# Designing a minibinder for a Rieske domain-containing protein

The target is a Rieske domain-containing protein from Pseudomonadota.

Target sequence: MSRYRIGNEADFPSNQVKACQAGGHNLAVYALRDGYYATQAACPHLKAPLAKGKVLDDRLIQCPWHRARFDIRTGEVMDWANFPPGIQMLNVVRKEKALQTYPIKVEDGVLYVEIAD

Starting binder: SGAYLMIELVALMTLNLAIEFLDKWEEADTSKERRRAFREIAKKAKKRGLDVDRMREIFEKIMKELEN

In silico complex, binder last:
């Protein structure tokens, strides 16, 4: 388990997602009401940049391309890709896949991500 | 928006090429790997007489969205 510095708490505004890189890993980092969370940067559906998506209901990240929704804390698929009309044809060959999550620790106002590598 | 780009790209392919491309796309972790995946598919598409120039145009739009 490796630990990488992401940045300061002030760099992560509430209810937003930011693209980050740590230890050669591309991440999406979220500031929610109860803390900070990290996931893989790329949507499991077709690799859309999750940091360009929307945080919904202090819980979900919605993919900007095809509107797949994932629980930010657990990575669980809440809605698979459902936009635009016709996307269902691609979903025949693109099965649901959970979002990879990583623990964040906050120490003295600094965020660290823990990644097994 | 670019929401239709991947649909448009695979619509120019045969079914078997689309499946192969999407598998390679999932396995690719870098822009270099994604471009290699497209080049391999484009060779097969050209041999089959598909519109590779249009496919490349759409593919580059997808890559621009990933890089921005």
């Amino acid at each position: 388990m490796s630990r990488y510095r992401i940045g300061n708490e002030a760099d992560f505004p509430s209810n937003q997602v930011k693209a980050c890189q740590a230890g050669g890993h591309n991440l999406a980092v979220y500031a929610l009401r109860d803390g900070y969370y990290a996931t893989q940067a790329a949507c499991p559906h077709l690799k859309a940049p999750l940091a360009k998506g929307k945080v919904l209901d202090d819980r979900l990240i919605q993919c900007p391309w095809h509107r797949a929704r994932f629980d930010i804390r657990t990575g669980e698929v809440m809605d698979w890709a459902n936009f635009p009309p016709g996307i269902q044809m691609l979903n025949v060959v693109r099965k649901e896949k959970a979002l990879q999550t990583y623990p964040i620790k906050v120490e003295d106002g600094v965020l660290y991500v823990e990644i097994a590598d | 928006s670019g929401a239709y780009l991947m649909i448009e790209l695979v619509a120019l392919m045969t079914l078997n090429l689309a499946i192969e491309f999407l598998d390679k796309w999932e396995e690719a972790d870098t822009s270099k790997e994604r471009r290699r995946a497209f080049r391999e598919i484009a060779k097969k598409a050209k041999k089959r007489g598909l519109d590779v120039d249009r496919m490349r145009e759409i593919f580059e739009k997808i890559m621009k969205e990933l890089e921005n």

Every structure here, and every rise or fall in binding, is a computed prediction that no experiment has confirmed.

## The binder's helices and tail

What happens if we change the binder's I to W at position 7, in the first helix, and E to W at position 26, in the second? The predicted effect is negative, so we keep the starting design. There, I7 rests against the target's P84, I87 and L90, while E26 forms salt bridges with its R94 and K97. The mutant cannot be placed reliably on the target; added bulk, lost charge or both may be responsible.

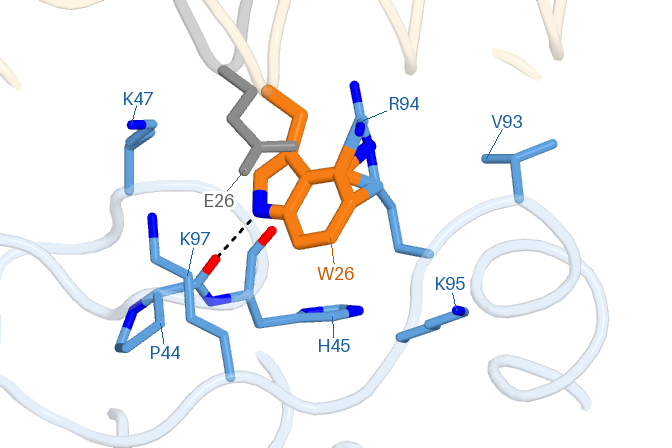
E to W at position 26, with the old side chain gray, the new one orange and target residues, including K47, R94 and K97, blue. These views use one predicted model apiece and draw its polar contacts as dashes; the discussion ignores those that don't recur across predictions.

How about L to I at position 66, in the fourth helix? Predicted affinity hardly moves, and L66 stays. Either isomer lies against the target's W65, although in the mutant the binder's neighbouring E65 loses its hydrogen bond to that tryptophan.

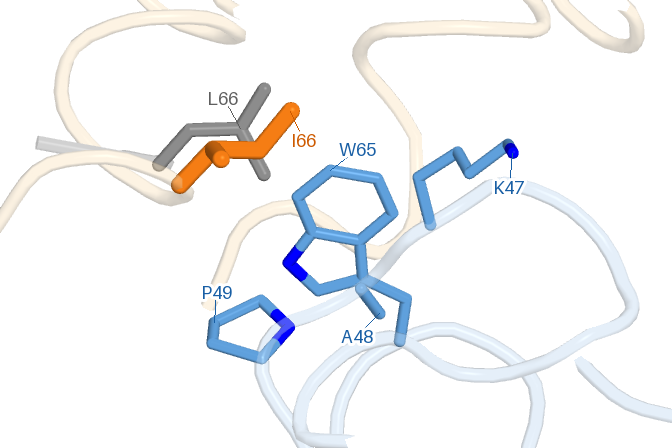
L to I at position 66, with the target's K47, P49 and W65.

What does D to L at position 23, in the second helix, do? The predicted effect is neutral, and the mutation is left behind. The aspartate has no steady partner on the target, and the leucine only grazes the target's V93, probably burying too little surface to matter.

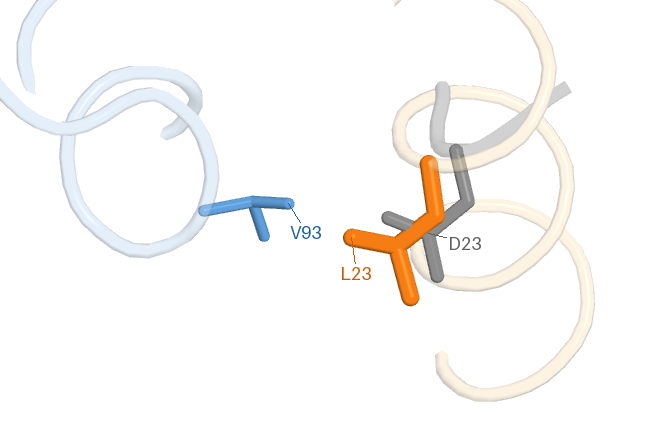
D to L at position 23, with the target's V93.

Suppose we pair Y to L at position 4, in the first helix, with E to M at position 65, in the fourth? This mutant underperforms in silico and is dropped. Y4 ordinarily meets the target's P84, and E65 hydrogen-bonds to its W65. Aromatic rings suit proline, and methionine is a poor hydrogen-bond acceptor, so either change could hurt, but there is no dependable model of the new complex.

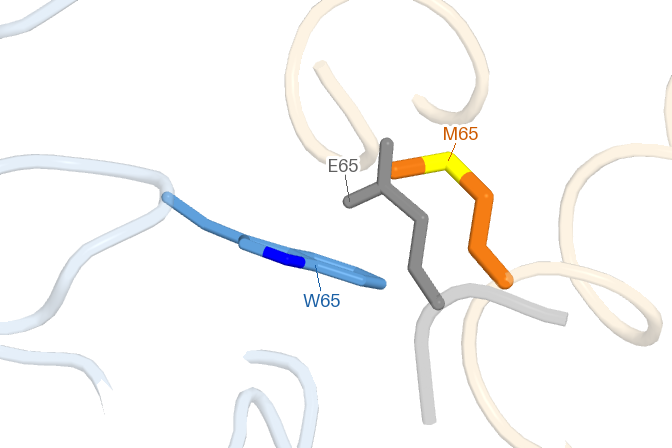
E to M at position 65, with the target's W65.

What would you expect from A to W at position 3, in the first helix, with W to F at position 25, in the second? Predicted affinity decreases, and neither is kept. The small A3 sits by the target's H66 and F83, where tryptophan may not fit. W25 donates a hydrogen bond to the backbone of the target's L46, which a phenylalanine ring cannot do. Both explanations are inferences, since the mutant's placement is uncertain.

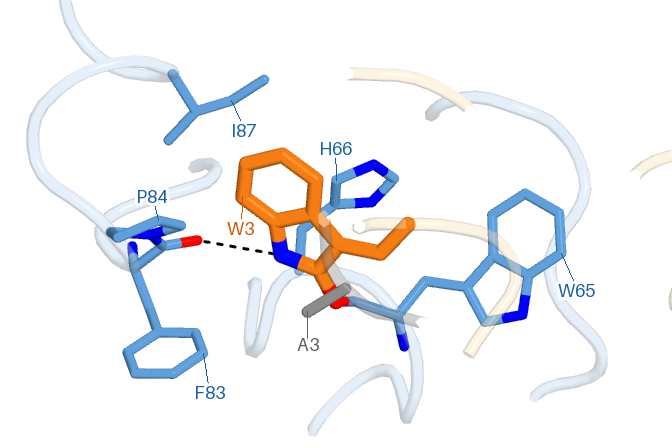
A to W at position 3, with the target's W65, H66, F83 and P84.

And W to H at position 25, together with N to W at position 68, at the binder's tail? The pair underperforms in silico and is discarded. Histidine offers less surface than W25 spreads over the target's L46 and K47, and a large ring might disturb the backbone hydrogen bond between N68 and the target's K52. No trustworthy arrangement emerges to test either idea.

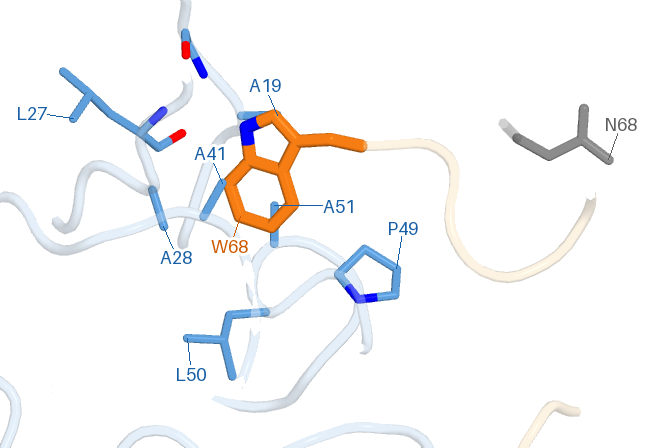
N to W at position 68, overlaid on the earlier design's pose, with target residues including P49, L50 and A51.

What follows from E to D at position 26 plus A to W at position 28, in the adjoining loop? Predicted affinity is about level, so the starting design stands. D26 retains a salt bridge to the target's R94 but not K97, and W28 finds no lasting partner. Both positions lose backbone hydrogen bonds to the target's K47. The contacts do not explain why these losses cost so little.

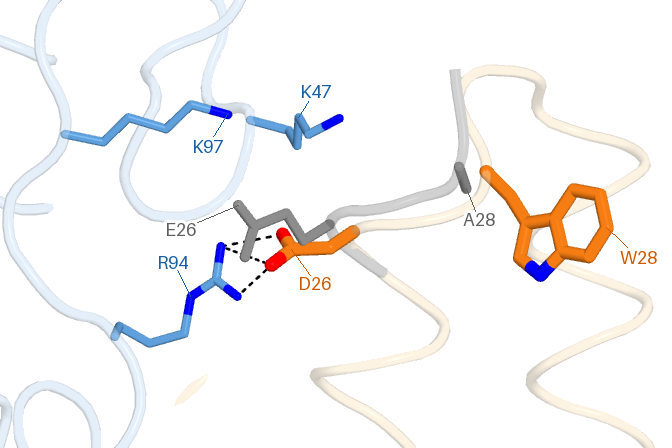
E to D at position 26 and A to W at position 28, with the target's K47, R94 and K97.

How does Y to L at position 4 fare alongside E to N at position 26? The predicted effect is negative, and both are set aside. The model settles on no clear binding mode. Neutral asparagine cannot form salt bridges with the target's R94 and K97, but losing the tyrosine ring beside its P84 could equally be the cause.

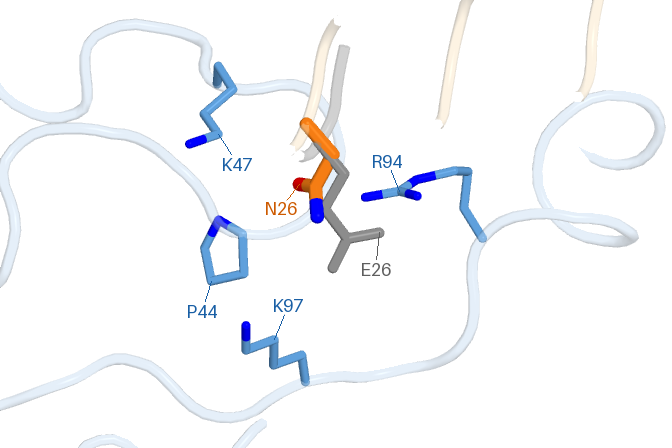
E to N at position 26, with the target's K47, R94 and K97.

## The first helix and the charged contacts

What comes of I to V at position 7, by itself? The mutant performs much like the starting design in silico, and I7 remains. Valine still reaches the target's P84, I87 and L90 and adds G86, while the binder's A3 and Y4 pick up the target's W65 and P85, respectively. A smaller branched residue seems tolerated, but extra contacts need not mean higher predicted affinity.

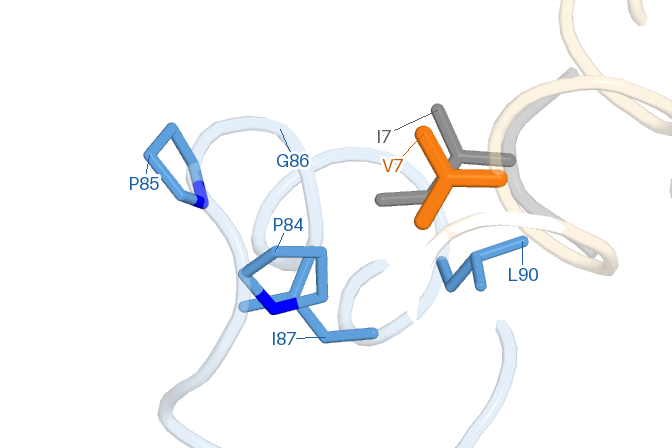
I to V at position 7, with the target's P84, G86, I87 and L90.

What about M to W at position 6, also in the first helix? Predicted affinity increases, making this the best design so far. Methionine touches the target's L46 and L90; tryptophan keeps L46 and exchanges L90 for W65 and H66. Its broad ring probably suits those aromatic neighbours. Meanwhile, the binder's W25 trades its side-chain packing against the target's L46 and K47 for a backbone hydrogen bond with K47.

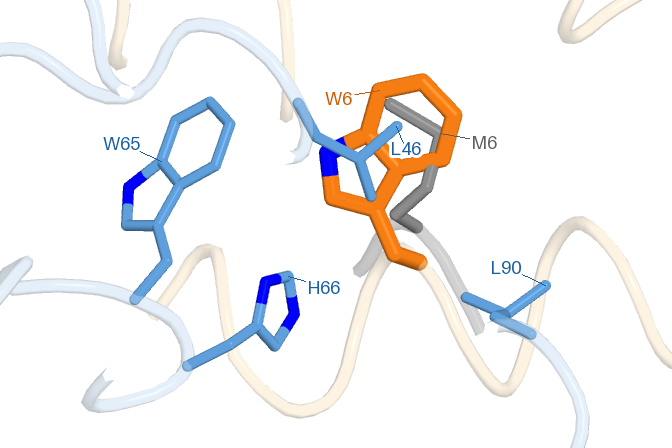
M to W at position 6, with the target's L46, W65, H66 and L90.

With W6 in place, what do E to D at position 26 and E to D at position 65 bring? The predicted effect is positive, and both are carried forward. D26 preserves the salt bridges to the target's R94 and K97, while D65 keeps the hydrogen bond to its W65 and now also nestles against that ring. Shorter acids may have less flexibility to lose on binding, though neither mutation can be credited alone.

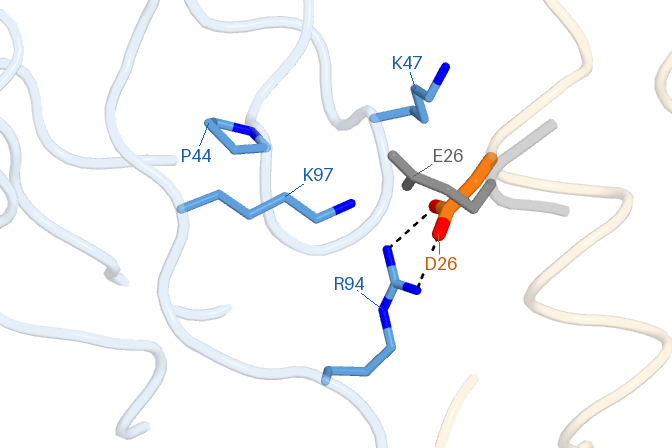
E to D at position 26, with the target's K47, R94 and K97.

Where do W to N at position 6 and D to V at position 65 take us? Predicted affinity decreases sharply, so W6 and D65 stay. Asparagine cannot match the ring that spans the target's L46, W65 and H66, and valine's side chain cannot hydrogen-bond to that W65. Disturbing this patch twice over is a plausible cause, although the mutant yields no credible complex to inspect.

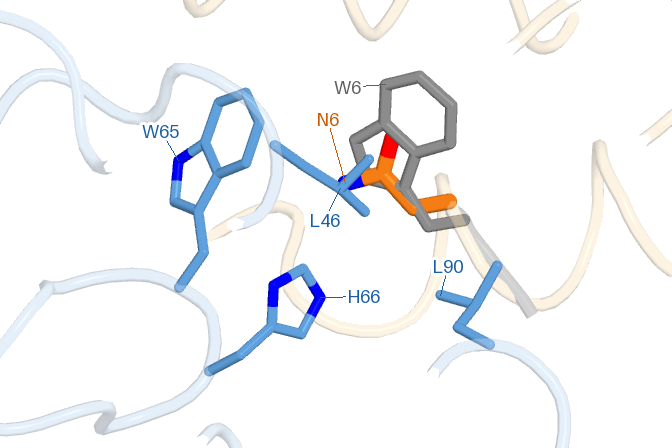
W to N at position 6, with the target's L46, W65, H66 and L90.

What if A to I at position 3 accompanies R to V at position 34, in the third helix? The mutant underperforms in silico and is not retained. Valine removes a positive charge near the target's K47, which ought to ease repulsion. However, I3 loses the backbone hydrogen bond to the target's H66 while still touching F83 and P84, and the binder's D65 loses its hydrogen bond to the target's W65. Bulk at position 3 may outweigh any relief.

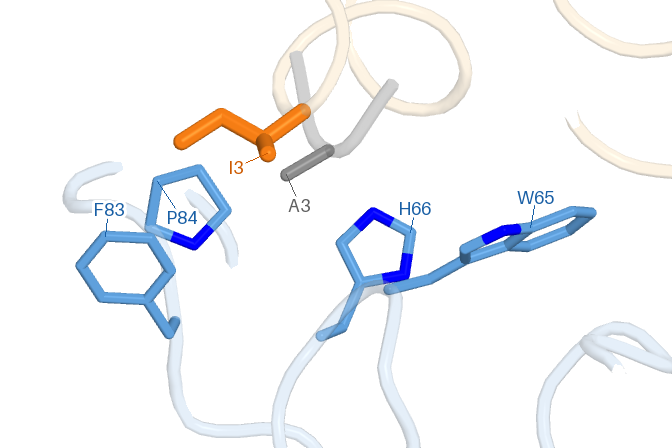
A to I at position 3, with the target's W65, H66, F83 and P84.

## Around the target's W65 and K47

How does L to I at position 66 behave in the current design? It outperforms the best design so far in silico and is adopted. Isoleucine, like leucine, leans on the target's W65, and the binder's D65 gains a salt bridge to the target's K52. The same mutation is neutral in the starting design, so its value appears to depend on its surroundings, perhaps on the aspartate next door.

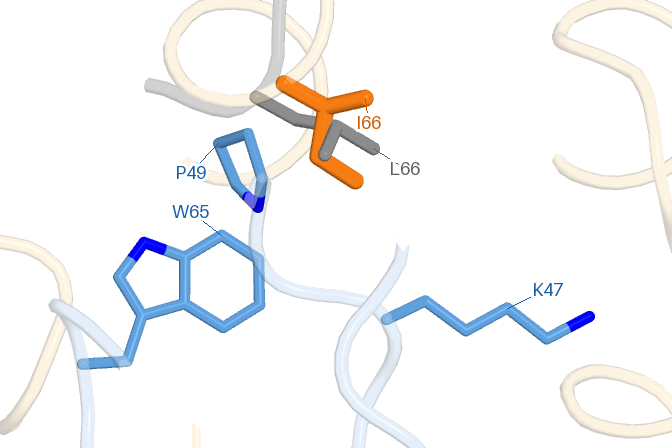
L to I at position 66, with the target's K47, P49 and W65.

What is the effect of G to P at position 2, where the first helix begins? Predicted affinity increases, and the proline is kept. Glycine makes no consistent contact, whereas P2 meets the target's W65, as A3 now does too. Proline often suits a helix's first turn and may supply both rigidity and nonpolar surface. The gain comes even though the binder's D65 loses its salt bridge to the target's K52 and its packing against W65.

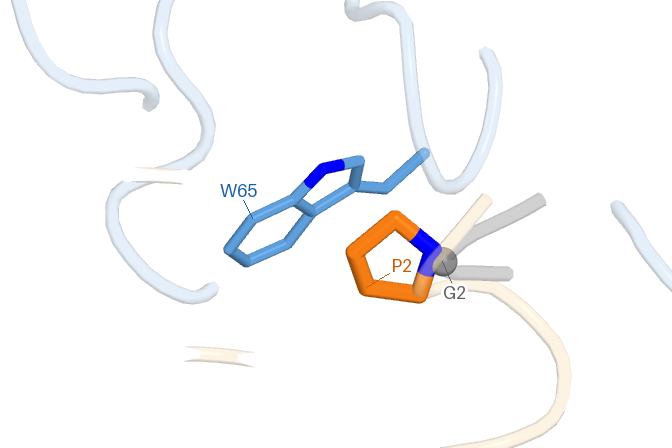
G to P at position 2, with the target's W65.

What do you make of T to S at position 14, in the loop after the first helix, with R to M at position 34? The predicted effect is positive, and both join the design. Position 14 has no regular target contact before or after. M34 just brushes the target's K47, replacing a like charge, and the binder's D65 recovers both lost contacts. Reduced repulsion may explain the gain, provided the mutation at position 3 masks a similar benefit in the V34 mutant, but nothing isolates it.

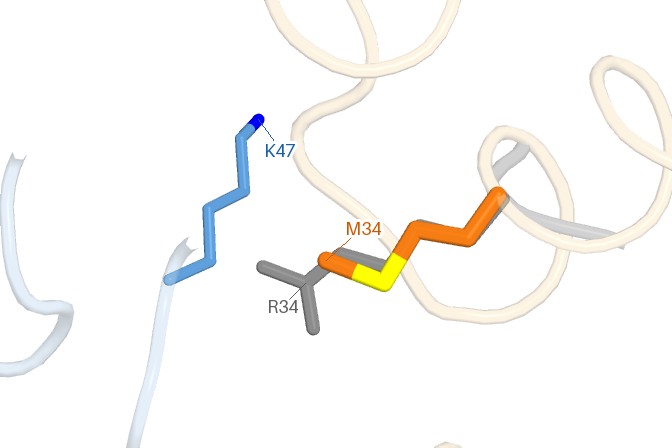
R to M at position 34, with the target's K47.

How does the design respond to A to K at position 3 with L to H at position 22, in the second helix? It underperforms by a wide margin in silico, and both are rejected. K3 keeps the target's W65, H66 and F83 but loses P84, and brings a charge among aromatic rings. H22 touches the target's R94, as leucine does, and adds V93, while the binder's D26 loses its backbone hydrogen bond to the target's K47. A poorly accommodated lysine is plausible, though histidine may contribute.

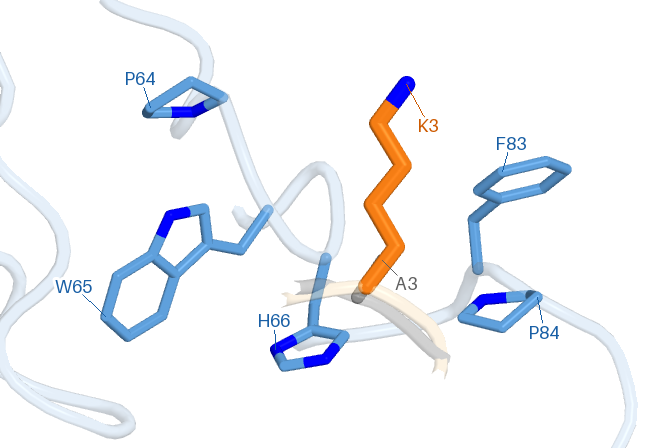
A to K at position 3, with the target's W65, H66, F83 and P84.

## The whole interface

The best design overall carries P2, W6, S14, D26, M34, D65 and I66. It far outperforms the starting design in silico, and its interface is predicted with confidence.

Final binder: SPAYLWIELVALMSLNLAIEFLDKWDEADTSKEMRRAFREIAKKAKKRGLDVDRMREIFEKIMKDIEN

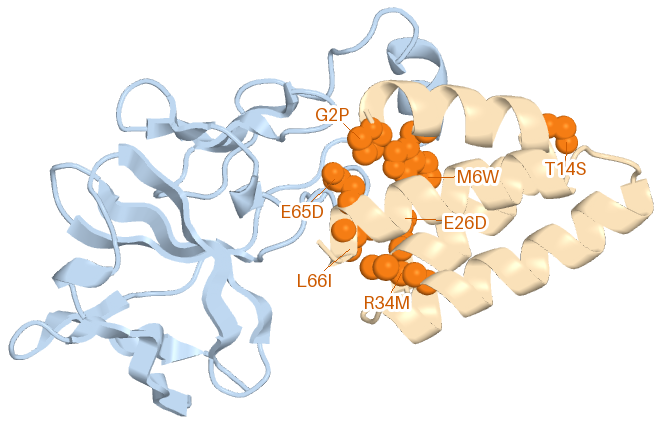
The final complex, with the target pale blue, the binder pale orange and side chains that differ from the start as orange spheres.

So what does this target want? The predictions favor a nonpolar face on the binder's first helix: proline at position 2 against the target's W65, and tryptophan at position 6 across its L46, W65 and H66. Beside the target's loop from F83 to G86, they are consistent with a small residue at position 3, an aromatic one at 4, and isoleucine or valine at 7.

Elsewhere, the favored design has tryptophan at position 25 by the target's L46 and K47, an acid at 26 for its R94, and an uncharged residue at 34 near its K47. Aspartate at 65 pairs with the target's K52 and joins isoleucine at 66 against its W65.

The predictions disfavor bulk or charge at position 3, tryptophan at 7, smaller replacements for the rings at 4, 6 and 25, and loss of the acids at 26 and 65. These cautions all come from paired mutations, so the share of each remains uncertain.